# Designing an antibody Fv against Thermodesulfatator Fe-S oxidoreductase

Target: MQAIWQGLEEIFNDIEVAFLETKKRYPKEVRCKPGCVDCCYALFDLSLAEAALLYRDFSRKPRGVRREIMRRVEKYEKEWLRKKPTVLNPFVISAIKIRCPLLNDKKRCELYEARPATCRLYGIPVLIAGETFVCGYSGFEPGKSYPTVYFDKVLERLAALSDKIAPDGSKVRVPLPAALRGRFPGVQFLA

Starting Fv, with heavy (HC) and light (LC) chains each numbered sequentially: VH: QVQLVQSGAEVKKPGASVKVSCKASGYTFTDYYIHWVRQAPGQGLEWMGETDPKNGETTYNEKFKGKATMTRDTSTSTAYMELSSLRSEDTAVYYCTIKDFYRHAFAYWGQGTLVTVSS VL: DIVMTQTPLSLSVTPGQPASISCRSSQSLSEPLFAIPLEWYLQKPGQSPKLLIYKASFRASGVPDRFSGSGSGTGFTLKISRVEAEDVGVYYCFQSLERPWTFGGGTKLEIK

In silico complex, binder last:
Amino acid sequence: MQAIWQGLEEIFNDIEVAFLETKKRYPKEVRCKPGCVDCCYALFDLSLAEAALLYRDFSRKPRGVRREIMRRVEKYEKEWLRKKPTVLNPFVISAIKIRCPLLNDKKRCELYEARPATCRLYGIPVLIAGETFVCGYSGFEPGKSYPTVYFDKVLERLAALSDKIAPDGSKVRVPLPAALRGRFPGVQFLA
Amino acid sequence: QVQLVQSGAEVKKPGASVKVSCKASGYTFTDYYIHWVRQAPGQGLEWMGETDPKNGETTYNEKFKGKATMTRDTSTSTAYMELSSLRSEDTAVYYCTIKDFYRHAFAYWGQGTLVTVSS
Amino acid sequence: DIVMTQTPLSLSVTPGQPASISCRSSQSLSEPLFAIPLEWYLQKPGQSPKLLIYKASFRASGVPDRFSGSGSGTGFTLKISRVEAEDVGVYYCFQSLERPWTFGGGTKLEIK
């Protein structure tokens, strides 16, 4: 597992460099700041490697904090059941907004240091399957060219790490509630 | 249904000016920078500059500063490029183009306007 | 200014045979994790340029899968796995990393 944590740190450091470079070149367009929580309502799933890191850091939190997070997980699961579309495809799912269980009442992430790649790239242009996406609150203009992070490459690196955790781990996507409950397909972590 | 329709071919004498138009349709004109690309006869493509249609601000390739003036009219969804003090080496086909929203690549081009400068 | 150098200047290809066109930039177009702002255009005789490849390796809508782009850093390649008569024209690479945006000098493809 130590090799997994080191591999994630390398990926996250590369993401940080790309984010800071974009912010340096386009300081007015990158509007992420303390108190901005738009990314905390984006529905996404996790690689197995990201889920493992998230559960590790969750398990290290004080019992009171873990209980608060789990109350919000239950609310998240209820909201998912209510908002769940009849047809599940990535574009319909990406439009669904549900409050992240890790967002506390002070508008801070309870597991900030274990944030998955999506949270770390939110607010700058990313390329996904040949299409560019930006945060709606950013100052990035449609039709203007910007440095754009190749998100598929980030996903490939995360998938490669996930294969080191379990057979076919690269094919596993973990919903956020499952990650926080420690429920991973074909994998049992010794926390 | 994005279309860029340019004005027709022009024949000019040295020293004259010409104004090429590029009428846009099928998208929100003010959302996309308009680019101009030149192609001299038998030559390659050259990027000349771009205009922000919202405010008219233009970034020119230094090679064309003073030669080209790029403007737009938002009420008619039309971009313009004026060439001044024409010389024979200004004979070229001039294209307008925009980058599409998702690919940020020149997916839509005007048909081109041949400007011929001869005495 | 970033100089884009294409080779060969022209090539003649028997229909059904592969073709390969190279483009070299005077400085790297690659940065860690960033998409590569490199495009390929085809200009058929008497027509406007048509987008083939963007971000070095993605095919534009309607482009046949016999076209593929690859490369990183300063070296990029457009491949046509089986050349057809409709592929005749001039191919240009293009960079949009740094203004002024620049095209390669072009590669003319002809049928033998």

All structures and binding effects here are model predictions, and experiments might disagree.

## HC CDR-H1 and CDR-H2

What do HC Asp31Ser and Asp52Tyr do? Asp31 grazes target Pro142 and Gly143, while Asp52 sits near the like charge of target Glu141. The predicted effect is neutral, so the starting design remains the incumbent. Ser31 forms a backbone hydrogen bond with Gly143, and Tyr52 bonds to Glu141 and rests against target Lys144, yet these contacts bring no net benefit.

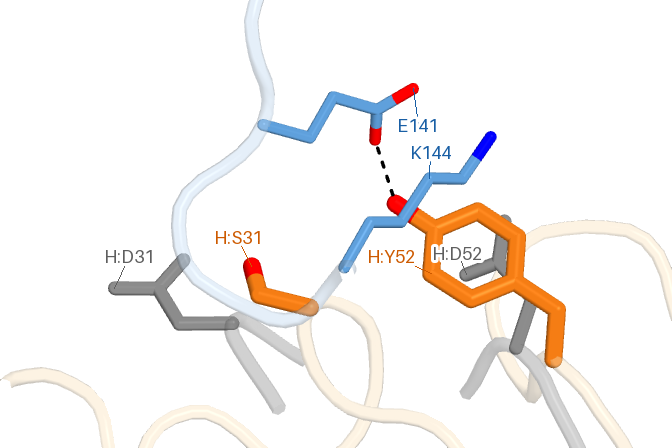
HC Asp52Tyr and Asp31Ser beside target Glu141 and Lys144, with old side chains gray, new ones orange and target residues blue. Here and below, any dashes link polar atoms that lie close in one sampled model; some don't hold up in repeat predictions, and the text doesn't count them.

## LC CDR-L1 and its surroundings

How do LC Pro32Tyr and Tyr54Asp fare? Pro32 brushes target Ala18, and framework Tyr54 hydrogen-bonds to the backbone of target Gly130. The predicted loss is large. The Fv has no reliable placement, perhaps because proline shapes the loop or because aspartate cannot replace tyrosine's bond.

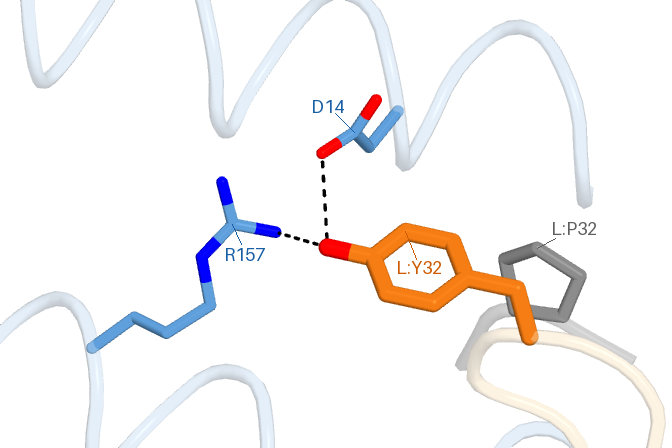
LC Pro32Tyr with target Asp14 and Arg157.

What follows from LC Phe34Val and Ala35Leu? Phe34 lies against target Ala18, Glu21, Pro147, Thr148 and Val149, while Ala35 pairs its backbone with Thr148. The modelled interface deteriorates sharply, leaving no dependable binding mode. Valine may underfill the ring's space, and leucine may crowd the backbone pairing.

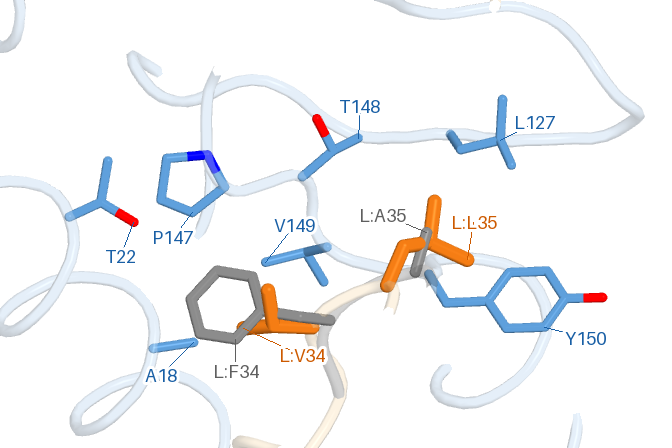
LC Phe34Val and Ala35Leu with target Ala18, Pro147, Thr148 and Tyr150.

What happens with HC Phe101Leu and LC Leu33Phe? Phe101 rests on target Pro142. Leu33 nestles against target Asp14, Ile15 and Val154 and shares a backbone hydrogen bond with target Tyr150. This variant is expected to be a much weaker binder. Its placement is uncertain; a ring may be too bulky at LC 33, though the HC mutation could also contribute.

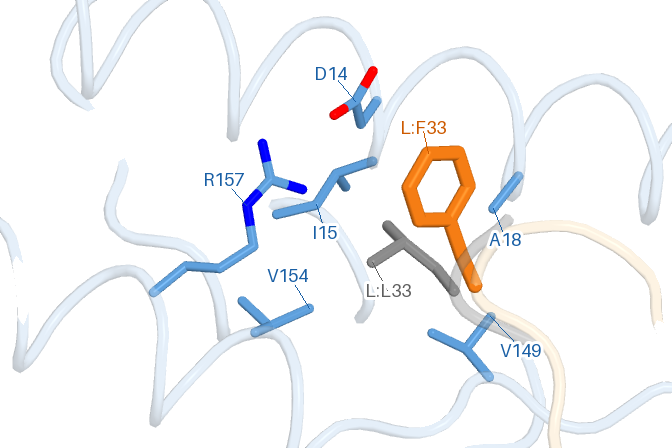
LC Leu33Phe with target Asp14, Ile15 and Val154.

What about HC Tyr102Phe with LC Leu33Thr, Phe34Ile and Ala35Val? Tyr102 contacts target Glu131 and bonds through its backbone to target Thr132. The LC residues bridge the target's helix around Ala18 and loop around Thr148. The combination is predicted to be very damaging, and no credible complex emerges. Consecutive beta-branched side chains may distort CDR-L1 while reducing its nonpolar packing.

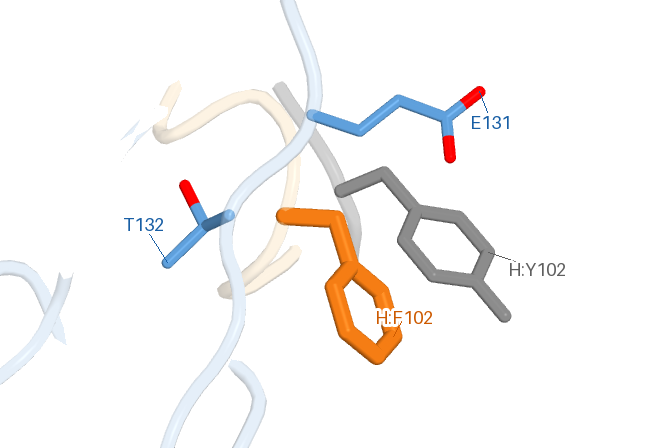
HC Tyr102Phe, overlaid on the incumbent's pose, with target Glu131 and Thr132.

## CDR-H3 and the flanking loops

What comes of HC Asp52Asn and His104Gln? Asp52 faces acidic target Glu141, and His104 leans on target Thr132. The modelled interface improves, and this design becomes the incumbent. Asn52 only grazes Glu141, while Gln104 hydrogen-bonds to target Thr148. Relief of charge repulsion and the new bond could both help, although removing the same charge in the first step brings no net gain.

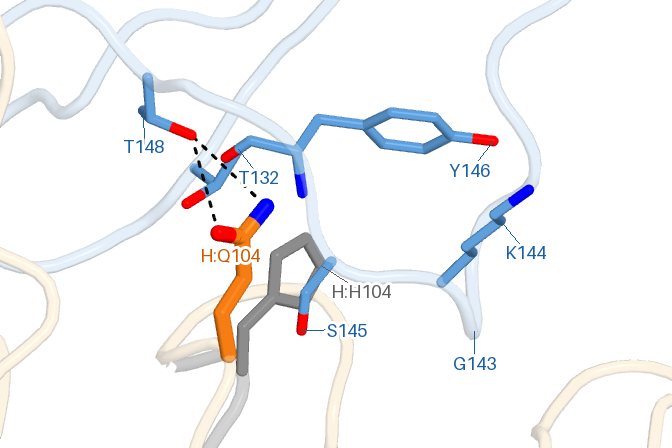
HC His104Gln with target Thr132, Ser145 and Thr148.

How does the new incumbent respond to LC Leu33Asn and Ala35Trp? Leu33 contacts target Asp14, Ile15, Ala18 and Val154, while Ala35 bonds to target Thr148 and touches target Tyr150. The predicted effect is strongly negative. No trustworthy pose remains, plausibly because asparagine is too polar for leucine's niche and tryptophan too large for alanine's.

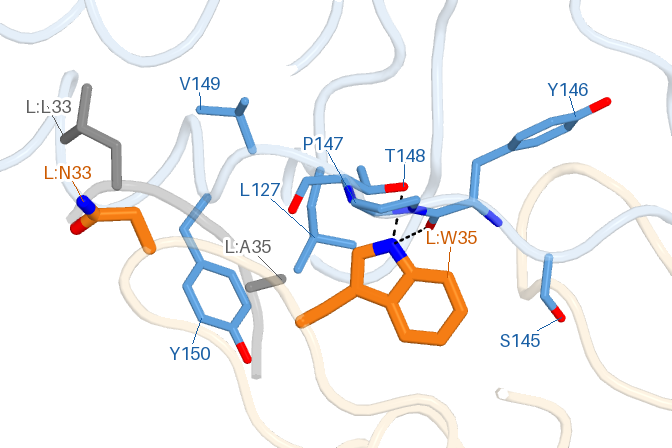
LC Leu33Asn and Ala35Trp with target Leu127, Thr148 and Tyr150.

What if HC Tyr102Phe accompanies the reversion HC Gln104His? Tyr102 lies along target Glu131 and Thr132, and Gln104 bonds to target Thr148. A large predicted loss follows. Phe102 keeps tyrosine's contacts, but His104 loses the Thr148 bond and merely skims the target. That suggests glutamine matters, without excluding a role for tyrosine's hydroxyl.

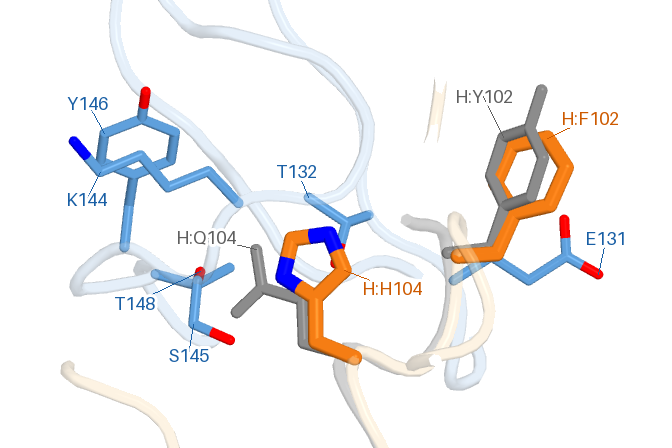
HC Tyr102Phe and Gln104His with target Glu131, Thr132 and Thr148.

Where do LC Phe34Tyr and Tyr54Arg lead? Phe34 sits between target Ala18 and the Pro147–Val149 stretch, and Tyr54 bonds to target Gly130. The pair is predicted to be tolerated, without displacing the incumbent. Tyr34 keeps most of the ring's packing and adds hydrogen bonds to target Thr22 and the Ala18 backbone, while Arg54 preserves the Gly130 bond. Elsewhere, HC Tyr33 and Phe101 gain contacts, but HC Tyr102 loses its backbone pairing with target Thr132, so the changes may cancel.

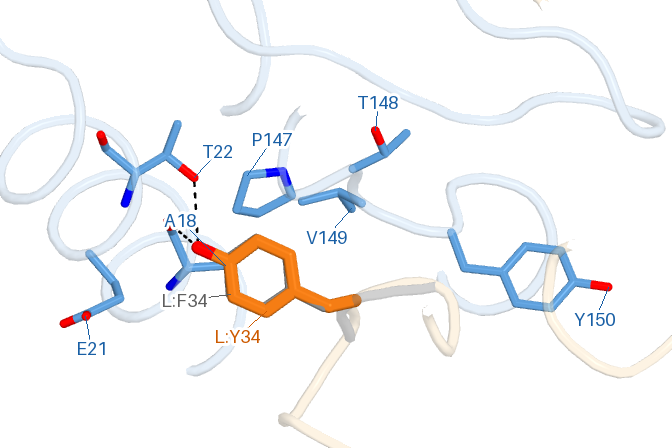
LC Phe34Tyr with target Ala18, Thr22, Pro147 and Val149.

What results from HC Phe101Ile and Tyr102Ile with LC Phe34Gly and Phe58Met? The HC rings touch target Pro142 and Glu131, respectively. Phe34 fills the space beside target Ala18, and Phe58 covers target Leu127, Gly130 and Tyr150. The modelled interface deteriorates severely. The Fv cannot be placed reliably; lost aromatic packing is a likely cause, though no single mutation can be blamed.

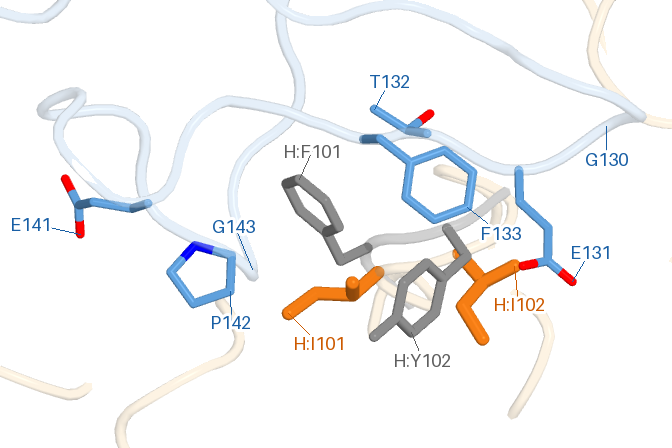
HC Tyr102Ile and Phe101Ile, overlaid on the incumbent's pose, with target Glu131, Thr132 and Pro142.

## HC contacts around target Thr132 and Gly143

What is the effect of HC Lys99Leu and Tyr102Arg? Lys99 lightly touches target Gly143 and Ser145, while Tyr102 runs alongside target Glu131 and Thr132. The predicted gain is large, and both mutations enter the incumbent. Leu99 packs against target Lys144 and Ser145, Arg102 retains tyrosine's contacts, and HC Gln104 adds hydrogen bonds to Thr132 and Ser145. Leucine may be easier to bury than lysine, and arginine may complement acidic Glu131, although no salt bridge appears.

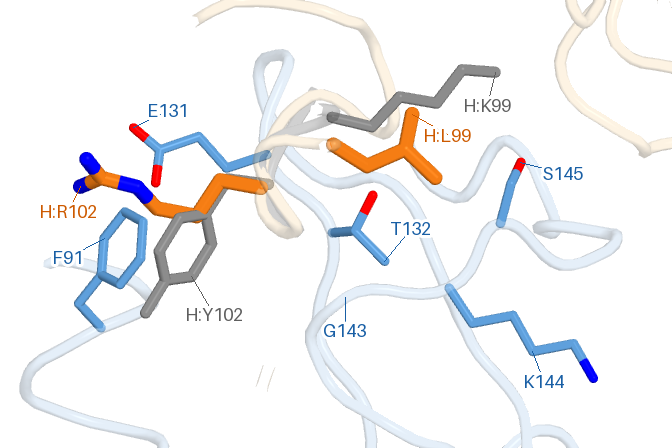
HC Tyr102Arg and Lys99Leu with target Glu131, Thr132, Lys144 and Ser145.

How do HC Asp31Phe and Tyr33Leu compare? Asp31 now shares a backbone hydrogen bond with target Gly143, and Tyr33 lies against target Lys144. This variant is expected to be a weaker binder and is set aside. Leu33 still meets Lys144, but Phe31 trades the backbone bond for packing on target Pro142, possibly a poor exchange.

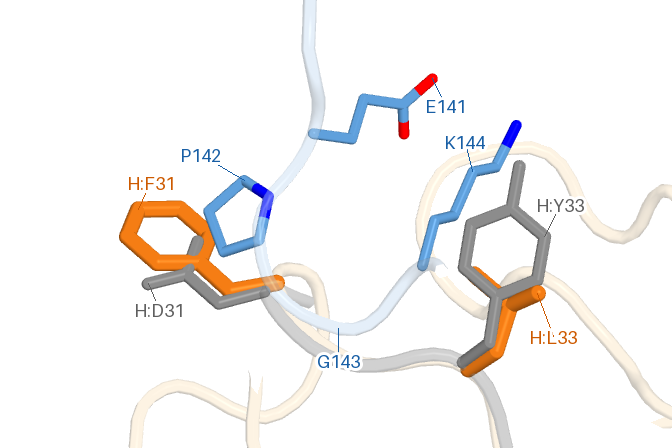
HC Tyr33Leu and Asp31Phe with target Pro142, Gly143 and Lys144.

What do HC Tyr33Asn and Phe101Arg do alongside LC Ser96Thr and Arg99Lys? Tyr33 touches target Lys144, and Phe101 contacts target Thr132, Val134, Glu141 and Pro142. LC Ser96 grazes target Ser145, while LC Arg99 has no lasting target contact. The set is predicted to be advantageous and joins the incumbent. Asn33 keeps the Lys144 contact, Arg101 packs only on Pro142, and the LC positions remain peripheral. Unchanged HC Lys54 gains a salt bridge to Glu141 and HC Asp31 settles against Pro142, though HC Gln104 loses its Ser145 bond. The benefit may therefore come indirectly, from how the loops sit.

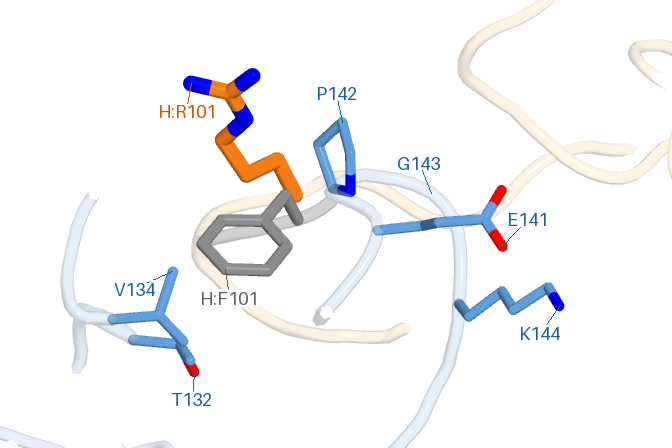
HC Phe101Arg with target Thr132, Val134, Glu141 and Pro142.

What changes with HC Leu99Phe and Arg102Phe? Leu99 lies against target Gly143, Lys144 and Ser145, and Arg102 against target Glu131 and Thr132. The predicted effect is strongly negative, so the incumbent stays. Both rings keep those contacts, but HC Asp31 loses its hold on target Pro142 and Gly143, and the HC Lys54 salt bridge disappears. Extra bulk may shift the neighbouring loops, and the lost positive charge may also matter.

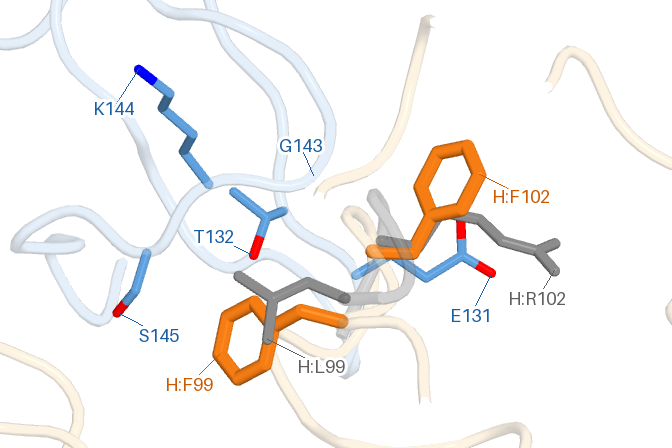
HC Arg102Phe and Leu99Phe with target Glu131, Thr132, Gly143 and Lys144.

How do HC Leu99Ile and Arg101Met turn out? Leu99 covers target Gly143 to Ser145, and Arg101 touches target Pro142. The modelled interface is about as good as before, and the incumbent is kept. Ile99 packs more loosely, whereas Met101 reaches target Val134, Phe140, Pro142 and Tyr146 and bonds through its backbone to target Thr132 and Pro142. HC Asn33 gains a backbone bond to Gly143, while HC Arg102 stops packing on target Glu131. Gains and losses plausibly balance.

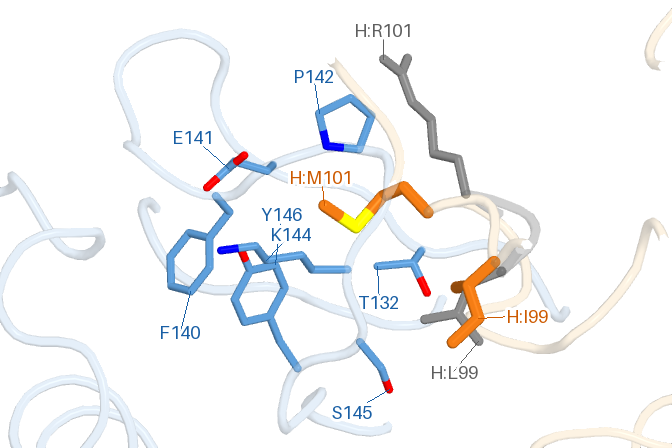
HC Arg101Met and Leu99Ile with target Thr132, Phe140, Pro142 and Tyr146.

## The whole interface

The best design carries HC Tyr33Asn, Asp52Asn, Lys99Leu, Phe101Arg, Tyr102Arg and His104Gln, plus LC Ser96Thr and Arg99Lys. Its interface is confidently modelled, and it is expected to be a much stronger binder than the starting Fv.

Its sequence: VH: QVQLVQSGAEVKKPGASVKVSCKASGYTFTDYNIHWVRQAPGQGLEWMGETNPKNGETTYNEKFKGKATMTRDTSTSTAYMELSSLRSEDTAVYYCTILDRRRQAFAYWGQGTLVTVSS VL: DIVMTQTPLSLSVTPGQPASISCRSSQSLSEPLFAIPLEWYLQKPGQSPKLLIYKASFRASGVPDRFSGSGSGTGFTLKISRVEAEDVGVYYCFQTLEKPWTFGGGTKLEIK

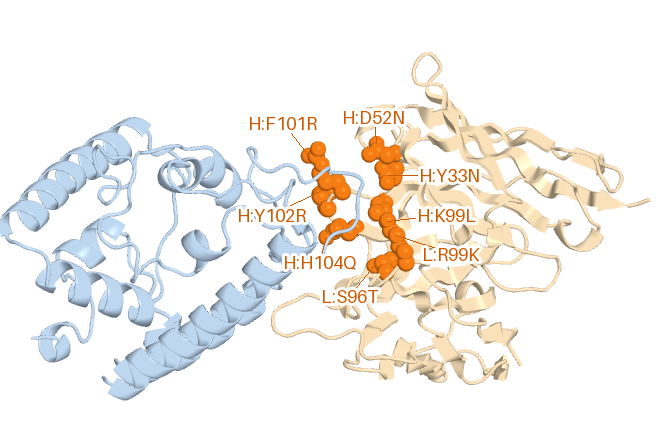
The final complex, with the target pale blue, the binder pale orange and mutated side chains as orange spheres.

On the LC, the predictions favor keeping Leu33 against target Ile15 and Val154, an aromatic ring at 34, and small Ala35 paired with target Thr148. They also suggest keeping a hydrogen-bond donor at 54 for target Gly130, with Phe58 packed nearby.

On the HC, they favor an aliphatic residue at 99 against target Gly143 to Ser145, arginine at 102 beside target Glu131 and Thr132, and glutamine at 104 bonding to target Thr148. Neutral Asn52 and positive Lys54 appear to suit target Glu141, and the backbone bond from HC Asp31 to target Gly143 seems worth preserving. HC 101 accommodates phenylalanine, arginine or methionine.

The predictions disfavor combinations that replace LC Leu33, remove the LC 34 ring, enlarge LC Ala35, pair LC Pro32Tyr with Tyr54Asp, or put phenylalanine at HC 99 or 102. Because every step combines mutations, these preferences for individual positions remain inferences.